The target was a ribosomal-protein-serine acetyltransferase from Thermoactinomycetaceae: MLSHRIDQSTELKLLERHHAGAIFRLVDANRDHLRPWFFWVDETKNVSDSEQFVQKALEGFARGTEIHLGIWVDGEMAGIVGAHTIDRIKCYAEIGYWLGERFQGRGIVTRAVRALIDELLGERGLNRVEIRCAASNRRSQGVAERLGFRREGRLKKATLVRGEFEDLLLFGMLAEEWRAGKGEGAGR

The starting design was a 68-residue minibinder: SKEESPEPLAQKAYIYQEKGDKESEKEAIKALKKIKSPQYKEVVKLIAEKLLKNASKEHIKELKKILN

The two are predicted to dock like this:
Amino acid sequence: MLSHRIDQSTELKLLERHHAGAIFRLVDANRDHLRPWFFWVDETKNVSDSEQFVQKALEGFARGTEIHLGIWVDGEMAGIVGAHTIDRIKCYAEIGYWLGERFQGRGIVTRAVRALIDELLGERGLNRVEIRCAASNRRSQGVAERLGFRREGRLKKATLVRGEFEDLLLFGMLAEEWRAGKGEGAGR
Amino acid sequence: SKEESPEPLAQKAYIYQEKGDKESEKEAIKALKKIKSPQYKEVVKLIAEKLLKNASKEHIKELKKILN
């Protein structure tokens, strides 16, 4: 189930074209927070850029190659969680996420990513999900670690952070590991 | 009665929309009409709008109904 509440104040929703204004305002208010990790931040100059993003996200959803969910906290756009790559042949997805700065430190991203993994590895029957983070991005690494992802590799100088090449960390989770972890936690 | 899963229907509709011939247009519309899930409403509208750009005259009214 793609759209649903994940706690008392937080809801995930498939992106809709009328969300573009809220997305743009959130990006614009958080540029310094987001820019180190996301090249597209500087390319998001007006609402029409966010409209194009939502349009492409919906096209990817229709093809079955992408899923992008808005994170809404008390009716306010707080961030995005999604699979920006779904490979049905190799049966895996790569997950990305970001949250506006004032929503940090509340466990929101971790719960949102958990819900997306349940969809990808459960309802969609994928074998594996991946998270890739710059070595300096401790917040993103923390999400993968709290969800029990295995740190599978370190790709030397494979990403850019503030114009400098940095190592990229690879985290993986298998469907069988995810199901086993949920089964071990049942009844506690 | 039991509804078909919306995701395969949307993928079918999108593939047929891209083919662009008259018979494919008919199949895309048929698939779109089967999608009842509210979660897919924006995807249905997107595909219907793409179809409408080059729609056969006989399908214009039906596509406009889907967009409402």

The site centred on a target helix bearing Leu58, Glu59, Phe61, Ala62 and Arg63. To one side lay Leu2, Ser3, Leu14, Glu16 and Arg17, and to the other Glu119 and Arg124. The binder faced it with helix 1, helix 3 and the loop preceding helix 3.

Every structure and every effect on binding described here was computed, not measured. Each mutant was built from the incumbent, the best design so far, and compared with it.

## Mutant 1

With Glu7→Asp, Tyr14→Asp and Ile47→Val, predicted affinity fell. In the incumbent, Glu7 formed salt bridges with target Arg88 and Arg124, Tyr14 lay against Ala62 and Arg63, and Ile47 grazed Ala62. The mutant had no reliable docking arrangement. Trading a broad aromatic ring for a small carboxylate may have cost packing, but the three effects could not be separated.

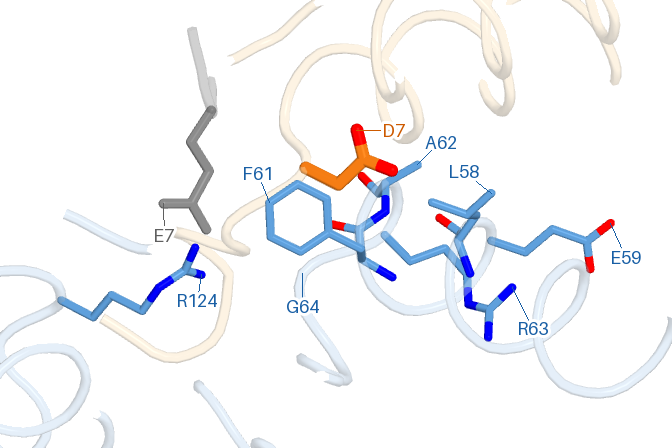
Glu7→Asp, overlaid on the incumbent's pose near target Phe61 and Arg124, with the old side chain gray, the new one orange and target residues blue. The close-ups each come from a single predicted structure, whose polar contacts are dashed; the text counts only contacts that most of the models share.

## Mutant 2

Predicted affinity fell with Glu42→Asp and Leu46→Glu. Binder Glu42 had paired with target Arg17, while Leu46 rested on Leu58 and Glu59. The mutant could not be placed with confidence. A carboxylate at 46 would plausibly suit neither a greasy leucine nor a like-charged glutamate, although that substitution was not tested alone.

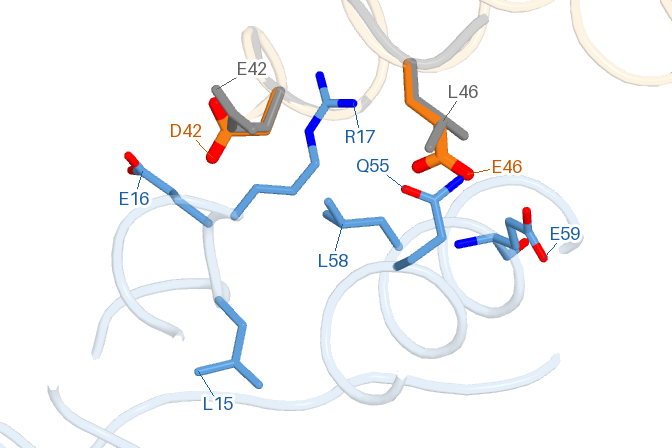
Glu42→Asp and Leu46→Glu, overlaid on the incumbent's pose near target Arg17, Leu58 and Glu59.

## Mutant 3

Tyr14→Arg, Leu46→Ala and Glu49→Asp together lowered predicted affinity, and the binding geometry became uncertain. Arginine at 14 would bring positive charge near target Arg63, alanine would cover less of Leu58, and aspartate might fall short of Glu49's salt-bridge partner, Arg17. Any of these could have contributed.

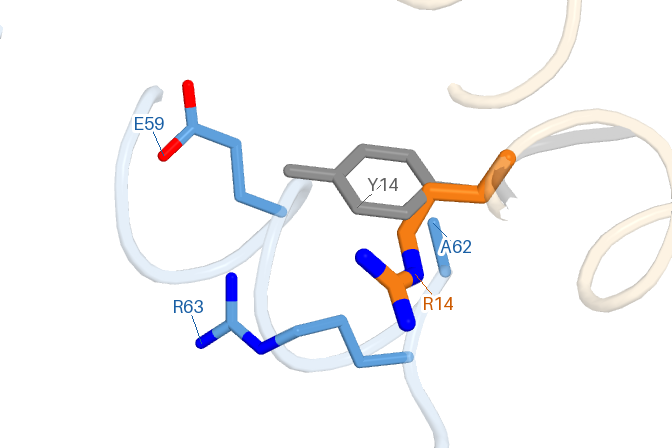
Tyr14→Arg, overlaid on the incumbent's pose near target Ala62 and Arg63.

## Mutant 4

Ile15→Arg, in helix 1, raised predicted affinity and became the incumbent. Neither side chain made lasting contact with the target. Elsewhere, binder Gln39 lost its hydrogen bond to the backbone of target Leu2, and Val43 lost its packing against Ala62. The contacts did not explain the gain.

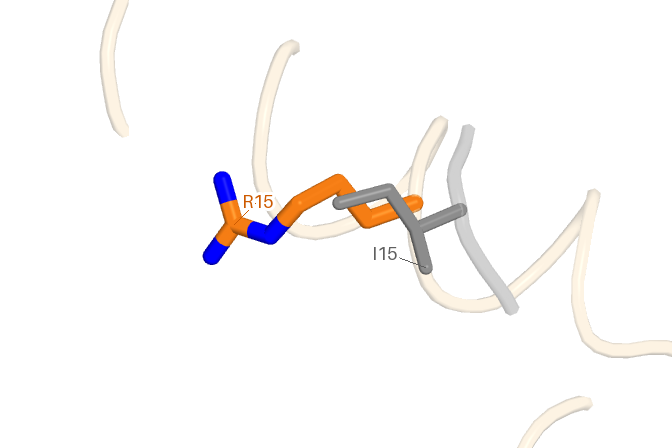
Ile15→Arg, with no target residue close enough to draw.

## Mutant 5

After Glu7→Arg and Glu49→Lys, predicted affinity fell sharply, and no dependable pose emerged. In the incumbent, Glu7 lay against target Phe61 near the like-charged Glu119, and Glu49 paired with Arg17. Lysine at 49 would turn that attraction into repulsion, while arginine at 7 might clash with nearby Arg124.

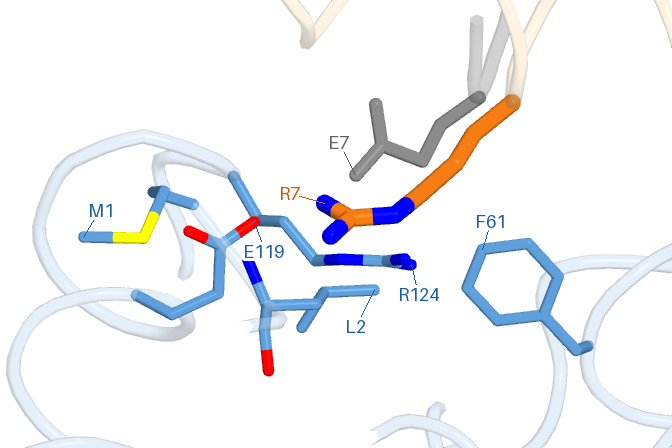
Glu7→Arg, overlaid on the incumbent's pose near target Phe61, Glu119 and Arg124.

## Mutant 6

Glu42→Lys with Lys45→Asp produced a large fall in predicted affinity. Binder Glu42 had held target Arg17 through both a salt bridge and a hydrogen bond to its backbone, whereas Lys45 only brushed it. The mutant's placement was unresolved. Lysine cannot accept a hydrogen bond and would repel arginine, and an acid at 45 apparently did not compensate.

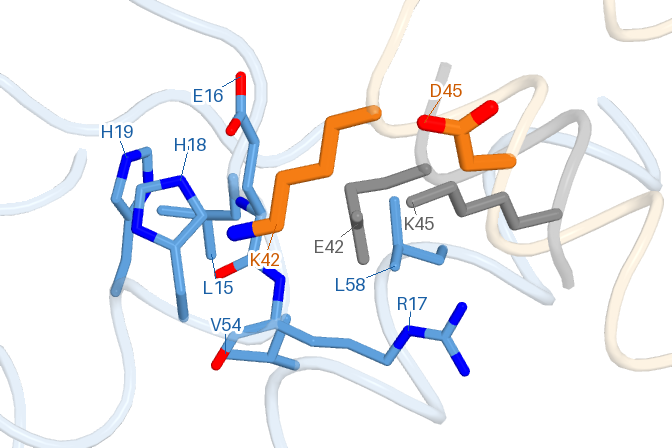
Glu42→Lys and Lys45→Asp, overlaid on the incumbent's pose near target Glu16 and Arg17.

## Mutant 7

Predicted affinity rose sharply with Gln39→Val and Glu42→Asp, making this the incumbent. In the loop, Val39 exchanged glutamine's hydrogen bond to the backbone of target Ser3 for packing against Ser3 and Leu14. The shorter Asp42 gave up the salt bridge and sat near the like-charged Glu16, but kept the bond to Arg17's backbone and nestled against Arg17 and Leu58. Binder Tyr40 also reached Leu14, and Ile47 settled onto Ala62.

A closer fit may have outweighed the lost polar contacts, though neither substitution could take sole credit. In hindsight, Glu46 looked the likelier liability in mutant 2.

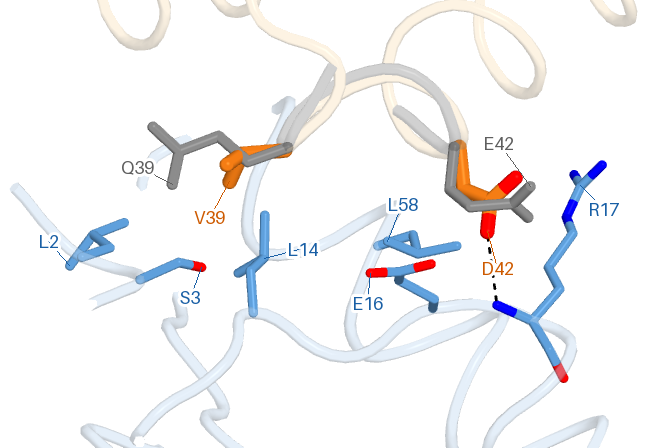
Gln39→Val and Glu42→Asp near target Ser3, Leu14, Arg17 and Leu58.

## Mutant 8

Gln11→Val sent predicted affinity steeply down. Glutamine had extended from helix 1 to lie against target Gly64, whereas valine only skimmed Phe61 through Gly64. Glycine leaves the backbone exposed, and a short, branched side chain probably lacked the reach to cover it.

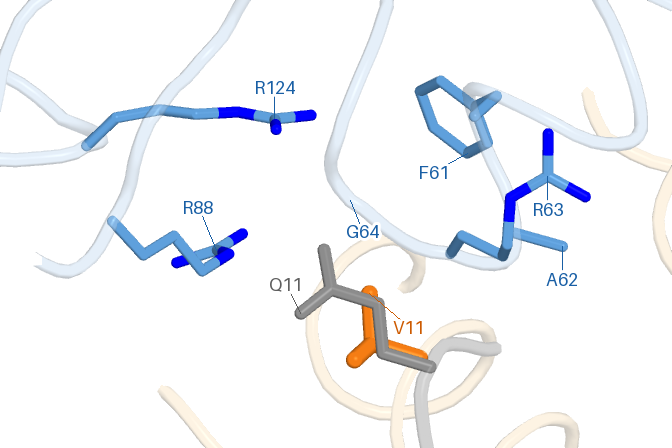
Gln11→Val near target Phe61, Ala62, Arg63 and Gly64.

## Mutant 9

With Gln11→Ala, predicted affinity again fell a long way. The contact with target Gly64 vanished, leaving only a faint touch on Ala62. Alanine favors helices, so valine's poor helix propensity was unlikely to be the common problem. Loss of glutamine's length or polar tip fitted both results better.

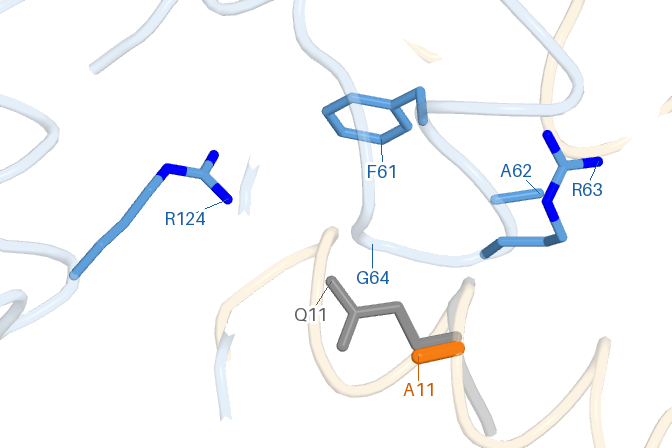
Gln11→Ala near target Ala62 and Gly64.

## Mutant 10

The combination of Gln11→Tyr, Tyr14→Phe and Lys50→Asn lowered predicted affinity greatly and left the docking in doubt. It replaced the glutamine facing target Gly64 with a rigid ring, removed the hydroxyl from the tyrosine beside Ala62 and Arg63, and gave up Lys50's salt bridge to Glu59. Extra size at 11 was no remedy here, but blame could not be assigned.

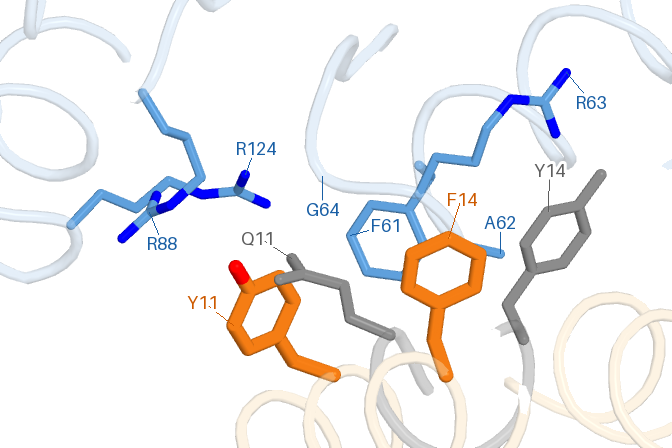
Gln11→Tyr and Tyr14→Phe near target Ala62, Arg63 and Gly64.

## Mutant 11

A large drop in predicted affinity followed Glu7→Gln and Val39→Ile. Gln7 still lay against target Phe61 and Arg124 and gained a hydrogen bond to Phe61's backbone, but it lost the salt bridge that the incumbent's Glu7 made with Arg124. Ile39 contacted Leu2 and Ser3 instead of Ser3 and Leu14. The missing charge, the shifted loop contact or both may have been responsible.

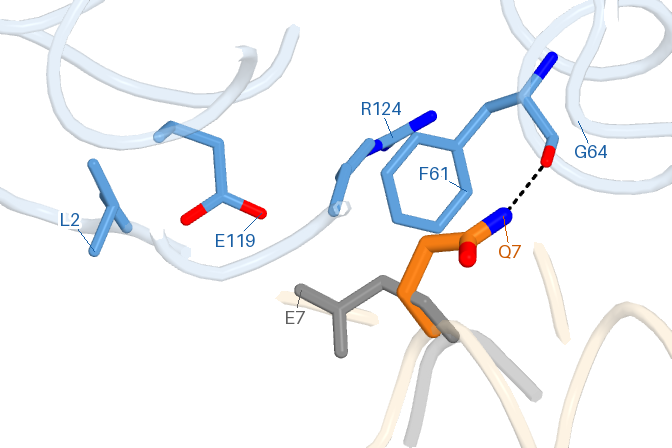
Glu7→Gln near target Phe61, Glu119 and Arg124.

## Mutant 12

Leu46→Val, Ile47→Val and Leu67→Ile raised predicted affinity, and all three passed into the new incumbent. Val46 kept the packing against target Leu58 and Glu59. Val47 eased away from Ala62, while binder Val43 regained contact with it. Position 67, in helix 4, had no persistent target contact either way. Smaller hydrophobic side chains may have let helix 3 seat more snugly, but no substitution was isolated.

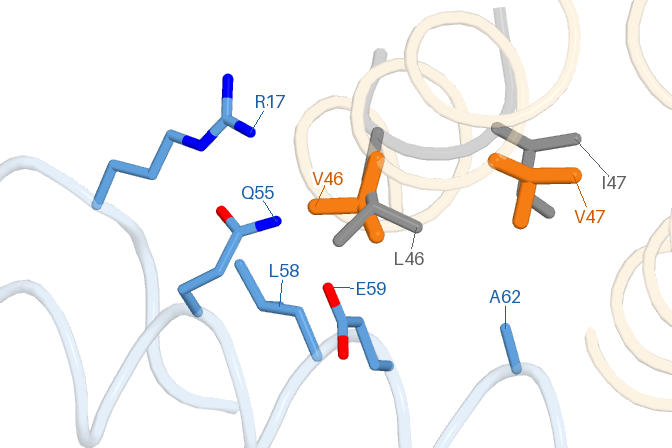
Leu46→Val and Ile47→Val near target Leu58, Glu59 and Ala62.

## Mutant 13

Lys30→Arg left predicted affinity essentially unchanged, and the incumbent stayed. This helix 2 position engaged the target with neither side chain, and the swap preserved its positive charge.

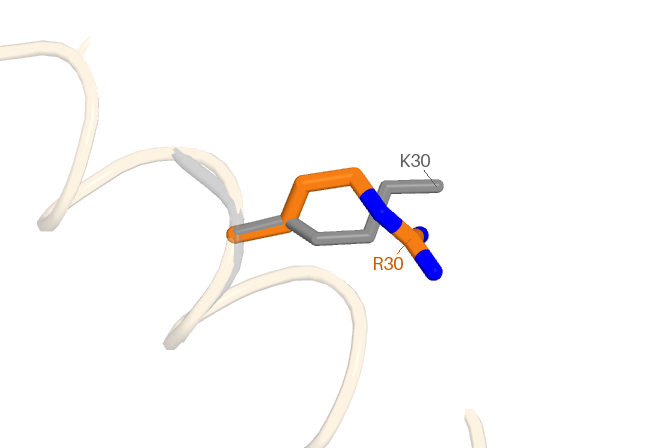
Lys30→Arg, with no target residue close enough to draw.

## Mutant 14

Predicted affinity fell heavily with Ala10→Asn, Val39→Asn and Val46→Leu, and no convincing complex was modelled. Binder Ala10 had grazed target Ala62, so asparagine may have crowded that spot, while Asn39 put a polar amide where valine had met Leu14. Leu46, which earlier incumbents had carried against Leu58, seemed a less likely cause on its own.

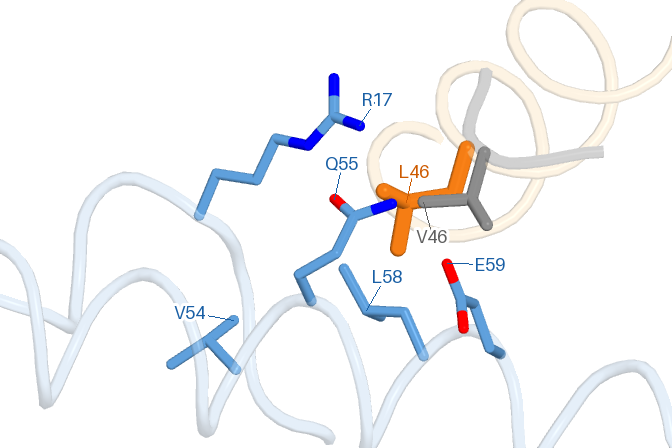
Val46→Leu, overlaid on the incumbent's pose near target Leu58 and Glu59.

## Mutant 15

Glu49→His lowered predicted affinity. Glutamate had formed a salt bridge with target Arg17, whereas the mostly neutral histidine made no sustained contact. This single substitution suggested that the charge pair mattered, consistent with mutants 3 and 5.

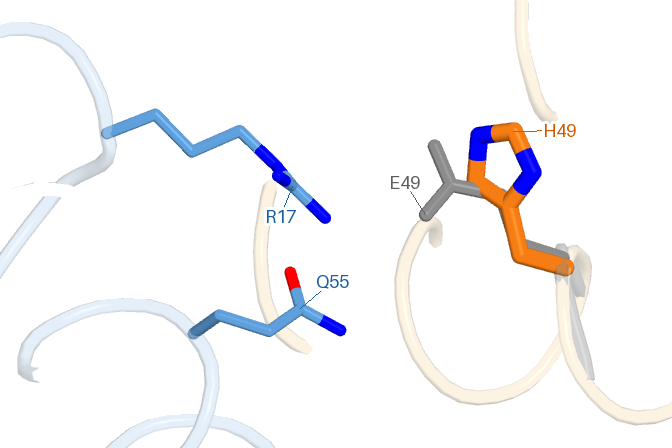
Glu49→His near target Arg17 and Gln55.

## Mutant 16

With Val39→Glu, predicted affinity held about level, and the incumbent remained. Valine's packing against target Ser3 and Leu14 gave way to glancing contacts with Met1, Leu2, Ser3 and Leu14. That packing therefore seemed dispensable, which cautioned against crediting valine's hydrophobicity for the gain in mutant 7.

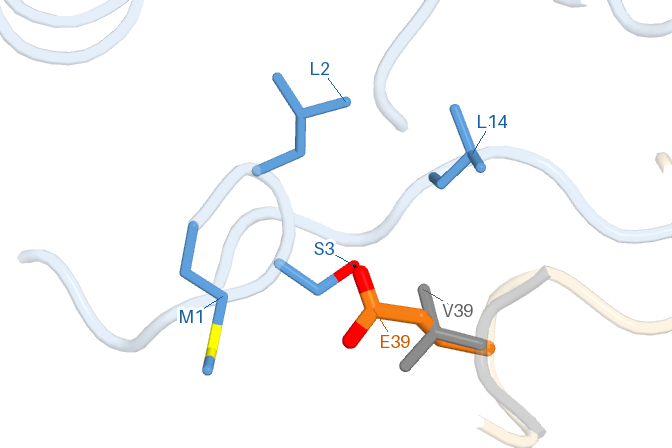
Val39→Glu near target Met1, Leu2, Ser3 and Leu14.

## The resulting design

Mutant 12 was the best overall, carrying Ile15→Arg, Gln39→Val, Glu42→Asp, Leu46→Val, Ile47→Val and Leu67→Ile. Its interface was confidently modelled, and its predicted affinity stood far above that of the start.

Its sequence was: SKEESPEPLAQKAYRYQEKGDKESEKEAIKALKKIKSPVYKDVVKVVAEKLLKNASKEHIKELKKIIN

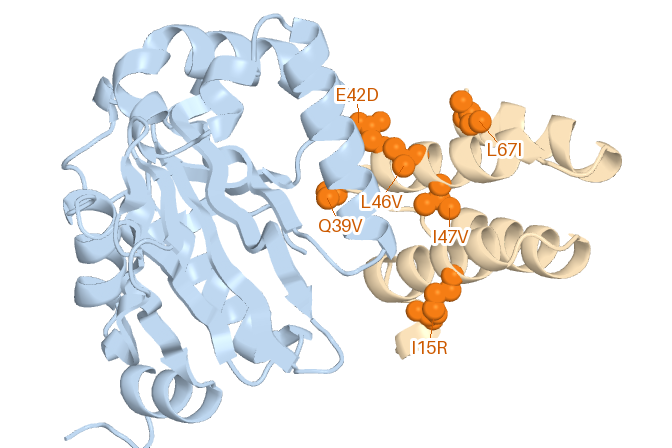
The whole final complex, with the target pale blue, the binder pale orange and side chains that differ from the start as orange spheres.

## What this target wants

The predictions favored a compact hydrophobic face on the target's Leu58–Ala62 stretch, supplied by binder Val43 and Val46, with Tyr40 against Leu14 and Phe61 and Tyr14 against Ala62 and Arg63. Around it they favored acids at binder positions 42 and 49: aspartate bonded to the backbone of target Arg17, and glutamate paired with its side chain. Binder Lys41 added a salt bridge to target Glu16, though it was never varied.

The clearest single-substitution evidence supported Gln11, reaching to target Gly64, and Glu49. Support for binder Glu7 and Tyr14 came only from combined changes. Position 39 accepted valine or glutamate, and Arg15 helped for reasons the contacts left unclear.

The predictions argued against short side chains at 11 and against losing the acid at 49. Less certainly, they disfavored positive charge at 7 or 42 and an acid at 46, beside target Leu58 and Glu59.